Side-chain replacements in a minibinder against a Nostoc pentapeptide repeat protein

The target is a pentapeptide repeat-containing protein from Nostoc: MDAEELLDKYAAGERNFHSENLSEENLKGADLCEIDLYGANSAGVDLSGANLTQAKLNSTNLTKAFLTDTKLSSISASSAIFAWTDLNGADLSWSTLNSANLNHANLEQANLIGVDLSSAKLFMQT

The starting design is a 75-residue minibinder: MSEEEKDEAEKMFLIYKAKEQIKFLLDEAAKNKEKAKKNNDFAVALVTILKNLEKYPTAKELKKKIDEAIEKYKQ

The two are predicted to dock like this:
């Protein structure tokens, strides 16, 4: 599914995009609040400046995604893969990141208020 | 116990303490809006240290970096 198709369906009221392939799509600045991307492949997607407030990103692959200044507050992202993501300035406040993979993610200037990182993967371990 | 084994054990303990501090800071940031930014920024600094563990091969180097972050944010 390309970005144009996604945005058209979202504007028509669709919120369920389970297991869709959005890899490397350009969704910069998009309003996608409450979108449900459970199990989607969003590797390398550009969501910089997008609004994903209250999105469901559980088990979503966001490897190498661009998420700078993205609104990610109150998301559900258990087991999501944020490996190598750019989350600089992202608002992740009050989000669920249980078992999320944040290895090599850039969290500079991120808002992490209300997030529990105790079960998240922050670095490569042997 | 070799010096390498003692150093690795100390490193693992420092990592554990940093993770506990991150949890404390983010819980405190959620409770106290006046300190929220400071506590969040301190937590992010500790997360950044842990994401760059390869830069701190010994426990002494890791502890030095953690202590620098503590000094910066205790004021």
């Amino acid at each position: 599914m390309d970005a144009e198709e996604l945005l058209d369906k979202y504007a028509a009221g669709e919120r369920n995009f389970h297991s869709e392939n959005l890899s490397e799509e350009n969704l910069k600045g998009a309003d996608l609040c409450e979108i449900d991307l459970y199990g989607a492949n969003s590797a390398g997607v550009d969501l910089s400046g997008a609004n994903l407030t209250q999105a469901k990103l559980n088990s979503t692959n966001l490897t190498k995604a661009f998420l700078t200044d993205t609104k990610l507050s109150s998301i559900s992202a258990s087991s999501a893969i944020f490996a190598w993501t750019d989350l600089n300035g992202a608002d992740l406040s009050w989000s669920t990141l249980n078992s999320a993979n944040l290895n090599h993610a850039n969290l500079e200037q991120a808002n992490l208020i209300g997030v529990d990182l105790s079960s998240a993967k922050l670095f490569m371990q042997t | 116990m070799s010096e390498e084994e003692k150093d690795e054990a100390e490193k693992m303990f420092l990592i554990y303490k940093a993770k506990e501090q991150i949890k404390f800071l983010l819980d405190e940031a959620a409770k106290n809006k006046e300190k929220a930014k400071k506590n969040n920024d301190f937590a992010v600094a500790l997360v950044t240290i842990l994401k760059n563990l390869e830069k701190y091969p010994t426990a002494k180097e890791l502890k030095k970096k953690i202590d620098e972050a503590i000094e910066k944010y205790k004021q």

The site lies in loops near the target's C-terminal end, which offer hydrophobic side chains and exposed backbone. From the binder's first helix, I15, L26, A29 and A30 cover target W94, L112, I113, L117 and F123. From its second helix, N40 and K51 hydrogen-bond to the target backbone and V44 meets target L112, while L53 in the following loop rests on target F123.

All structures and binding outcomes here are computed and would need experiments to confirm them. Each mutant is made from, and compared with, the parent sequence, meaning the best binder so far.

Can N to I at position 40 be regarded as beneficial for engaging the target?

Prediction: No, it is highly detrimental. Binder N40 hydrogen-bonds to the backbone of target A110 and L112 and lies against I113. Isoleucine's side chain cannot make those bonds, which may be why the mutant has no reliable placement on the target.

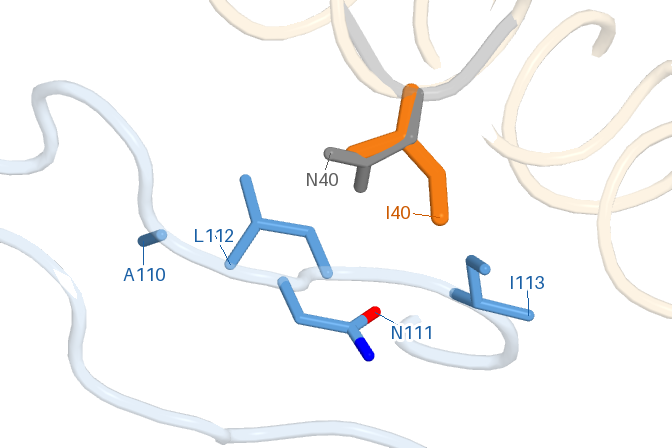
N to I at position 40, overlaid on the parent's pose, with the old side chain gray, the new one orange and target A110, N111, L112 and I113 blue. Throughout, dashed lines are the polar contacts of just the one model drawn; only those that persist from model to model count as bonds in the text.

Is V to M at position 44 something I'd regret ordering?

Prediction: Probably; modelled binding gets much worse. Binder V44 sits against target L112, whereas the mutant cannot be placed with confidence. Methionine is also hydrophobic, but may be too long for this space.

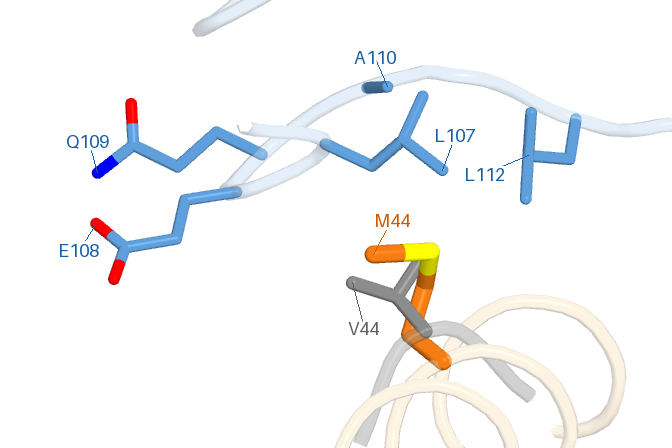
V to M at position 44, with target L107, E108, Q109, A110 and L112.

Is L to W at position 53 expected to enhance or reduce affinity?

Prediction: It is expected to reduce it sharply. The binder's loop leucine touches target F123. Tryptophan could in principle stack with that ring, but no convincing complex emerges, suggesting that its bulk fits poorly.

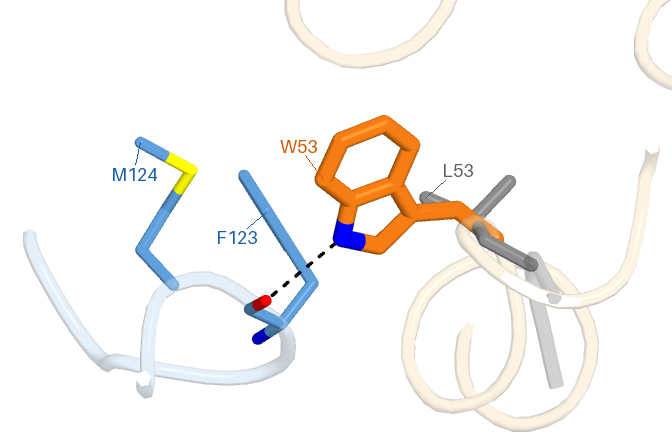
L to W at position 53, with target F123 and M124.

Is binding diminished by K to Q at position 19 together with L to A at position 50?

Prediction: Yes, computed binding is greatly diminished. Binder K19, in the first helix, grazes target F123, and L50, in the second, grazes target L122 and F123. Such light contacts do not explain why the mutant loses a dependable pose, and neither replacement can be blamed alone.

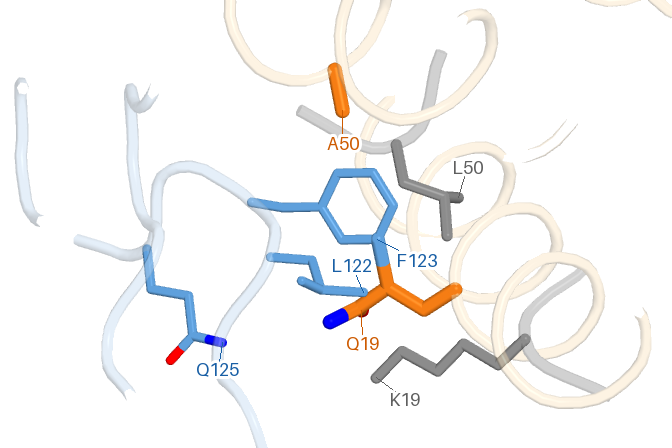
K to Q at position 19 and L to A at position 50, with target L122, F123 and Q125.

Does the mutant with N to Q at position 40 and V to F at position 47 outperform the parent sequence?

Prediction: No, it underperforms badly, and its placement is uncertain. Glutamine extends the backbone-binding amide by one carbon. Phenylalanine puts a large ring on the second helix, where valine skims target L107, L117 and L122. Either could upset the fit.

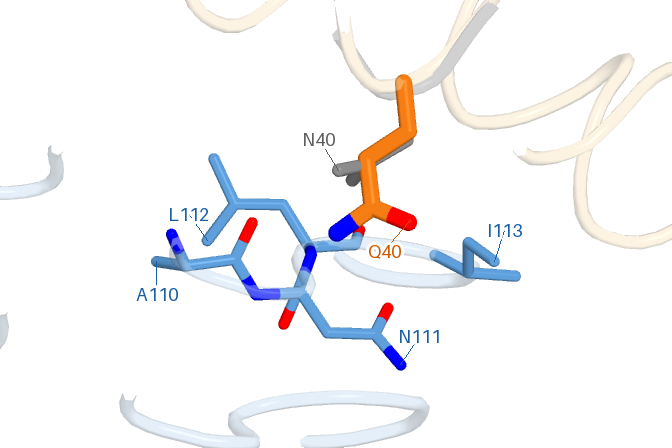
N to Q at position 40, overlaid on the parent's pose, with target A110, N111, L112 and I113.

Can A to M at position 29 with L to F at position 50 be considered beneficial?

Prediction: No, the pair is strongly detrimental. Binder A29 nestles against target I113, and binder L50 lies at the edge of target L122 and F123. Both replacements add bulk, so crowding at either spot might explain the lack of a settled complex.

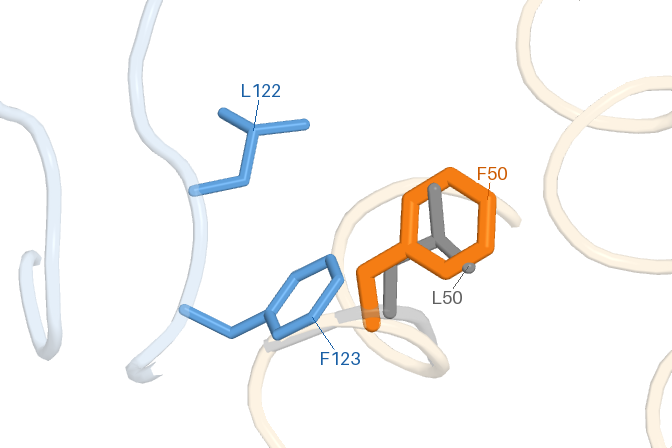
L to F at position 50, overlaid on the parent's pose, with target L122 and F123.

Would I regret ordering L to N at position 53?

Prediction: Probably; predicted binding falls steeply, and no trustworthy pose remains. Asparagine is close to leucine in size but polar, so it is presumably a poorer partner for the ring of target F123.

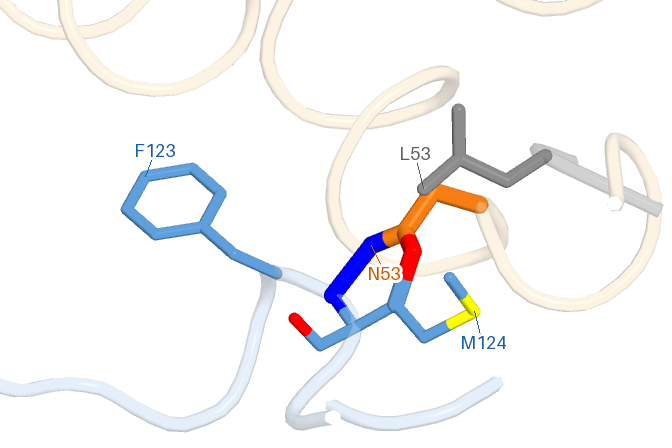
L to N at position 53, with target F123 and M124.

Is A to M at position 30 expected to be affinity-enhancing or affinity-reducing?

Prediction: It is expected to be strongly reducing. Binder A30 lies against target W94, while the mutant's contacts cannot be assigned. Alanine's methyl group probably permits a close approach that methionine obstructs.

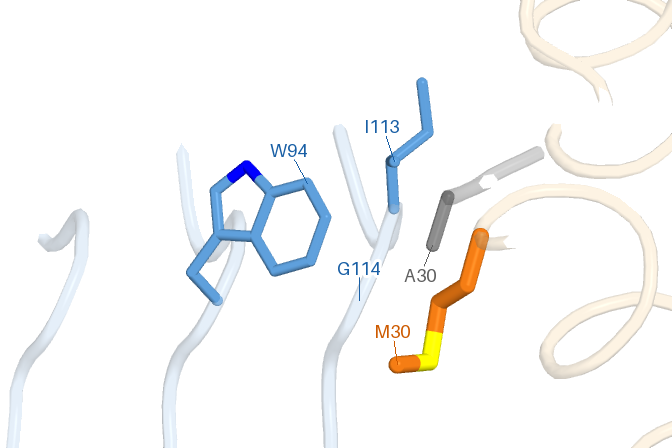
A to M at position 30, with target W94, I113 and G114.

Is binding diminished in the mutant with A to K at position 29 and L to I at position 53?

Prediction: Yes, modelled binding is diminished, and the pose becomes doubtful. A long, charged side chain replaces the alanine beside target I113, and the side chain that meets target F123 now branches closer to the backbone. Their effects cannot be separated.

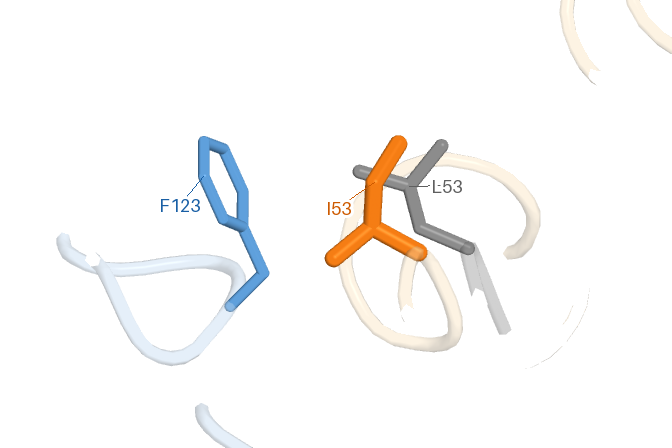
L to I at position 53, with target F123.

Does N to E at position 40 with K to S at position 51 outperform the parent sequence?

Prediction: No, it falls far short, with no well-defined complex. Glutamate lacks asparagine's side-chain hydrogen-bond donor. Serine has much less reach than binder K51, which touches target H104, A105 and L122 and bonds to the A105 backbone. Either loss could matter.

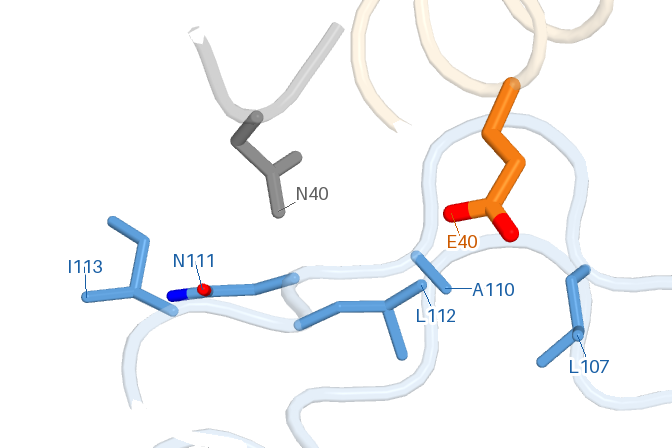
N to E at position 40, overlaid on the parent's pose, with target L107, A110, N111, L112 and I113.

Can L to D at position 26 be regarded as beneficial?

Prediction: No, it is severely detrimental. Binder L26 fits against target L112 and L117, but the mutant finds no secure position. Burying a charged carboxylate between leucines is costly, which is the likely cause.

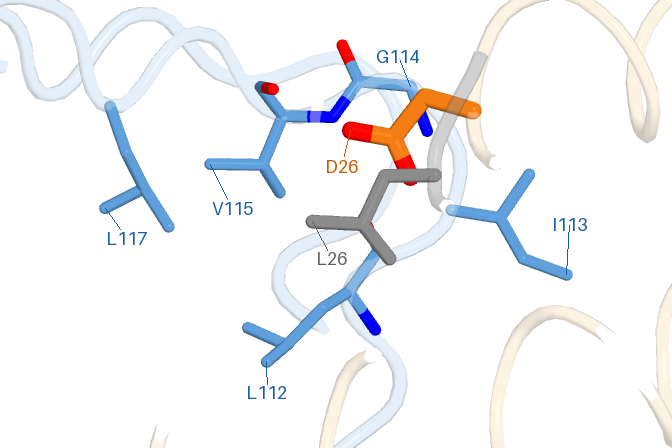
L to D at position 26, with target L112, I113, G114, V115 and L117.

Is V to S at position 44 an order I'd regret?

Prediction: Probably; computed binding is far weaker and the placement unreliable. Small, polar serine offers target L112 little hydrophobic surface. Taken with the methionine result, this suggests that both size and nonpolar character count here.

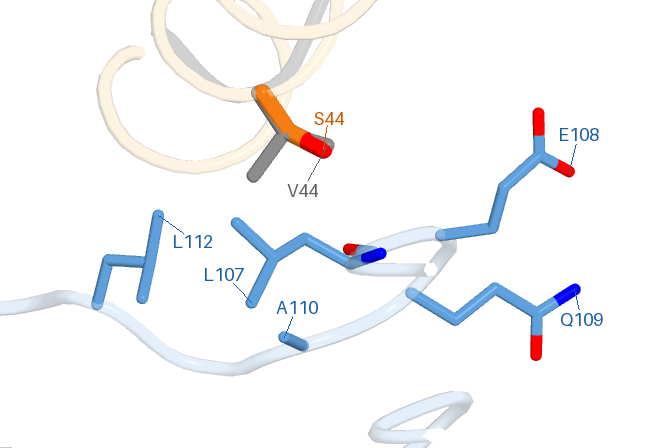
V to S at position 44, overlaid on the parent's pose, with target L107, E108, Q109, A110 and L112.

Is L to H at position 53 expected to raise or lower affinity?

Prediction: It is expected to lower it greatly. A polar ring replaces leucine beside target F123, and no clear binding arrangement survives. The replacements tried here together suggest a preference for leucine's particular shape and hydrophobicity.

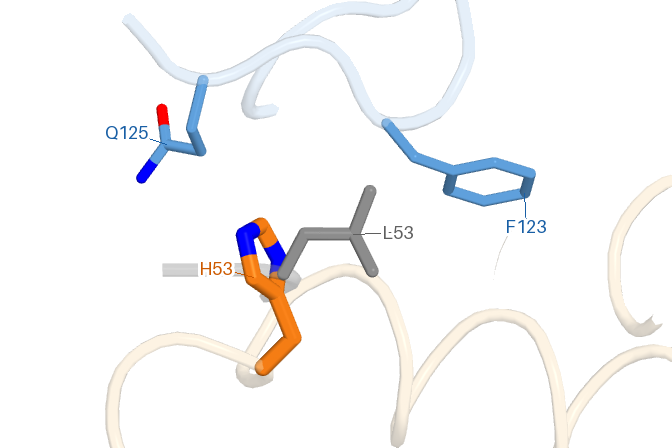
L to H at position 53, with target F123 and Q125.

Is binding diminished by N to I at position 40 plus K to Y at position 51?

Prediction: Yes, predicted binding drops heavily, leaving the pose unresolved. Both side chains that bond to the target backbone are replaced. Isoleucine at position 40 is very damaging by itself, so this says little about the tyrosine.

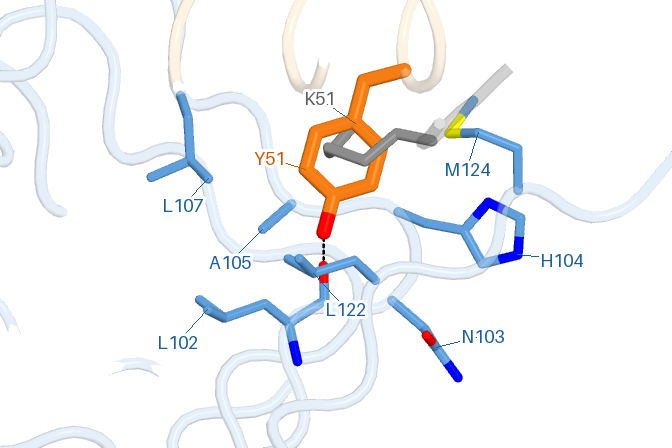
K to Y at position 51, with target L102, H104, A105, L107 and L122.

Does A to I at position 30 with K to E at position 51 outperform the parent sequence?

Prediction: No, it underperforms by a wide margin. Isoleucine may crowd target W94, while glutamate reverses the charge and cannot donate lysine's hydrogen bond to target A105. Without a credible pose, the cause stays open.

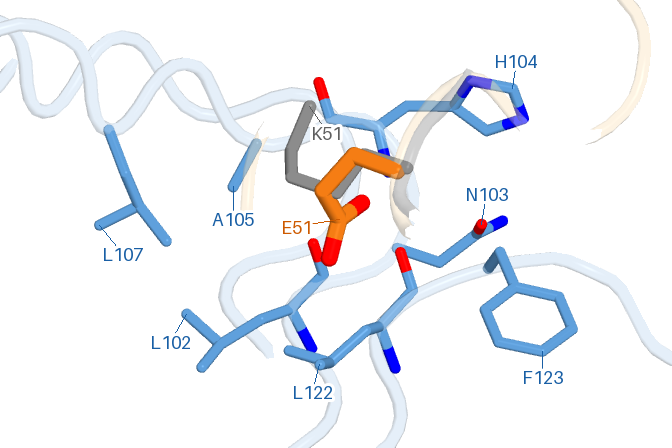
K to E at position 51, overlaid on the parent's pose, with target L102, H104, A105, L122 and F123.

Can N to H at position 40 with L to F at position 50 be counted as beneficial?

Prediction: No, it is very detrimental, and the binder's location becomes uncertain. Histidine may not reproduce asparagine's bonding geometry at target A110 and L112, though the larger ring near target L122 and F123 could also be responsible.

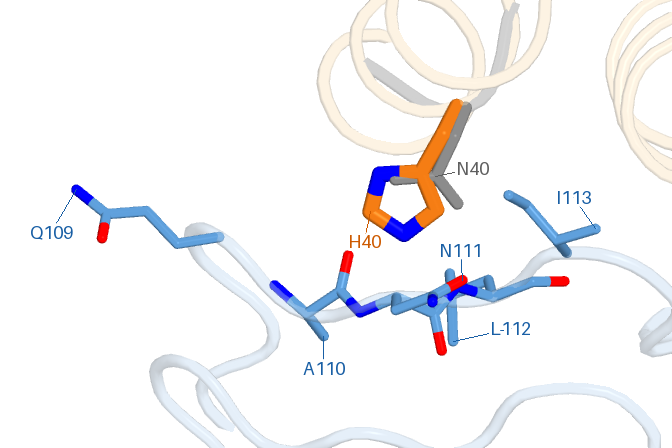
N to H at position 40, overlaid on the parent's pose, with target Q109, A110, N111, L112 and I113.

Is V to I at position 47 something I'd regret ordering?

Prediction: No, it greatly improves modelled binding, and this mutant becomes the parent sequence. Valine lightly touches target L107, L117 and L122, and isoleucine lightly touches L107, L112 and F123. Elsewhere, binder K19, A36 and N40 gain contacts with target F123, I113 and N111 respectively, while binder I15 and L53 lose theirs with F123. The faint contacts at position 47 do not explain so large a gain; the extra carbon may instead shift how the whole binder sits.

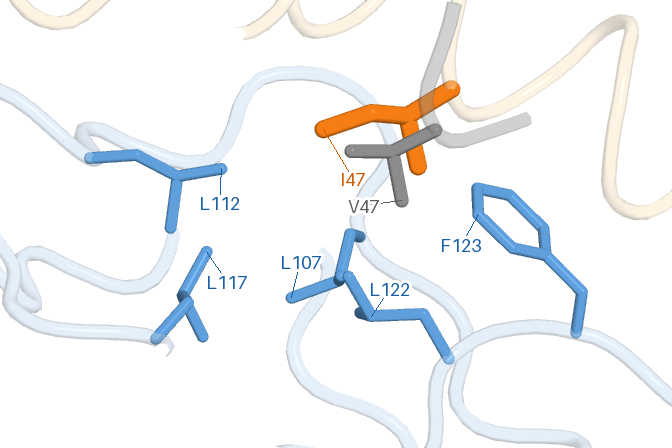
V to I at position 47, with target L107, L112, L117, L122 and F123.

Is K to V at position 51 expected to enhance or reduce affinity?

Prediction: It is expected to enhance it, and the replacement is carried forward alongside I47. In the parent sequence, binder K51 now bonds to the backbone of target L102 and L122 and leans on L122 and F123. Valine instead fits against target L102 and L122, and its own backbone hydrogen-bonds to that of target H104. A short hydrophobic side chain plausibly suits these leucines and lets the backbones approach.

Binder I15 also regains target F123, binder V44 trades target E108 for L107, and binder L50 trades target F123 for L122. Binder A36 loses its contact with target I113.

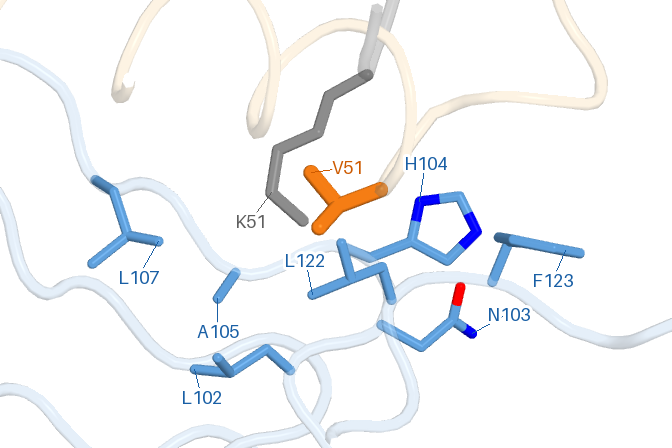
K to V at position 51, with target L102, H104, A105, L107, L122 and F123.

Is binding diminished by I to V at position 47 together with T to S at position 48?

Prediction: No, computed binding is enhanced, and both replacements are kept. Binder I47 only brushes target L107, L112, L117 and L122, whereas the restored valine settles against L117. Next along the helix, binder T48 has no consistent target contact, and serine just reaches target L107. Binder E54 gains a contact with target H104. Neither replacement can take the credit alone: the preferred size at position 47 may depend on its neighbors, or serine may outweigh a cost of returning to valine.

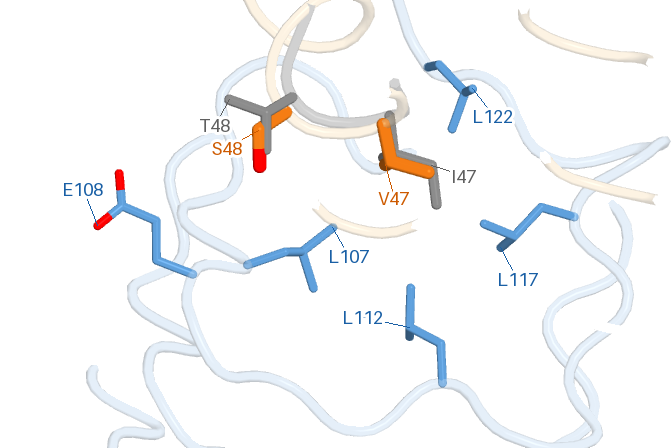
I to V at position 47 and T to S at position 48, with target L107, E108, L112, L117 and L122.

Which design is best overall?

It differs from the start only by T to S at position 48 and K to V at position 51, has a confidently modelled interface, and is predicted to bind far better: MSEEEKDEAEKMFLIYKAKEQIKFLLDEAAKNKEKAKKNNDFAVALVSILVNLEKYPTAKELKKKIDEAIEKYKQ

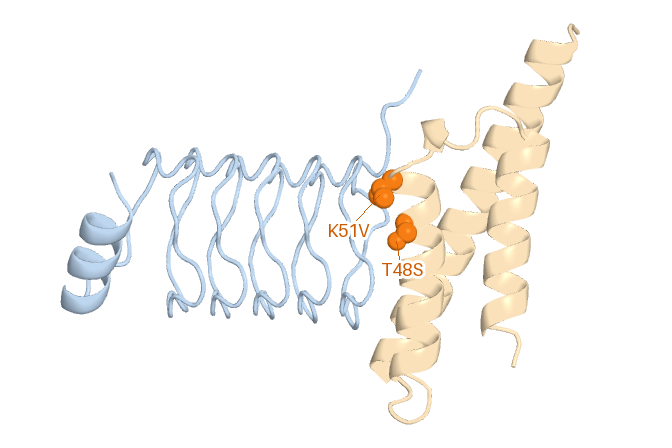
The whole final complex, with the target pale blue, the binder pale orange and the side chains that differ from the start as orange spheres.

What does this target want from a binder?

The predictions favor closely fitted hydrophobic side chains combined with hydrogen bonds to the target's loop backbone. On the binder's first helix, that means leucine at 26 against target L112 and L117, and small alanines at 29 and 30 against target I113 and W94, although position 29 is tested only in pairs. Binder I15, K19 and L53 gather around target F123, with leucine preferred at 53.

On the second helix, they favor asparagine at 40, bonding to the backbone of target A110, L112 and I113. Binder V44, V47, L50 and V51 cover the target leucines L102, L107, L112, L117 and L122. Position 47 accepts isoleucine or valine, the latter alongside S48 in the best design. Target H104 forms hydrogen bonds with the backbone of binder V51 and with binder loop residues N52 and E54.

The predictions argue against replacing binder N40, placing a negative charge at 26, adding bulk at 30, using a long or polar side chain at 44, or putting a polar or aromatic one at 53.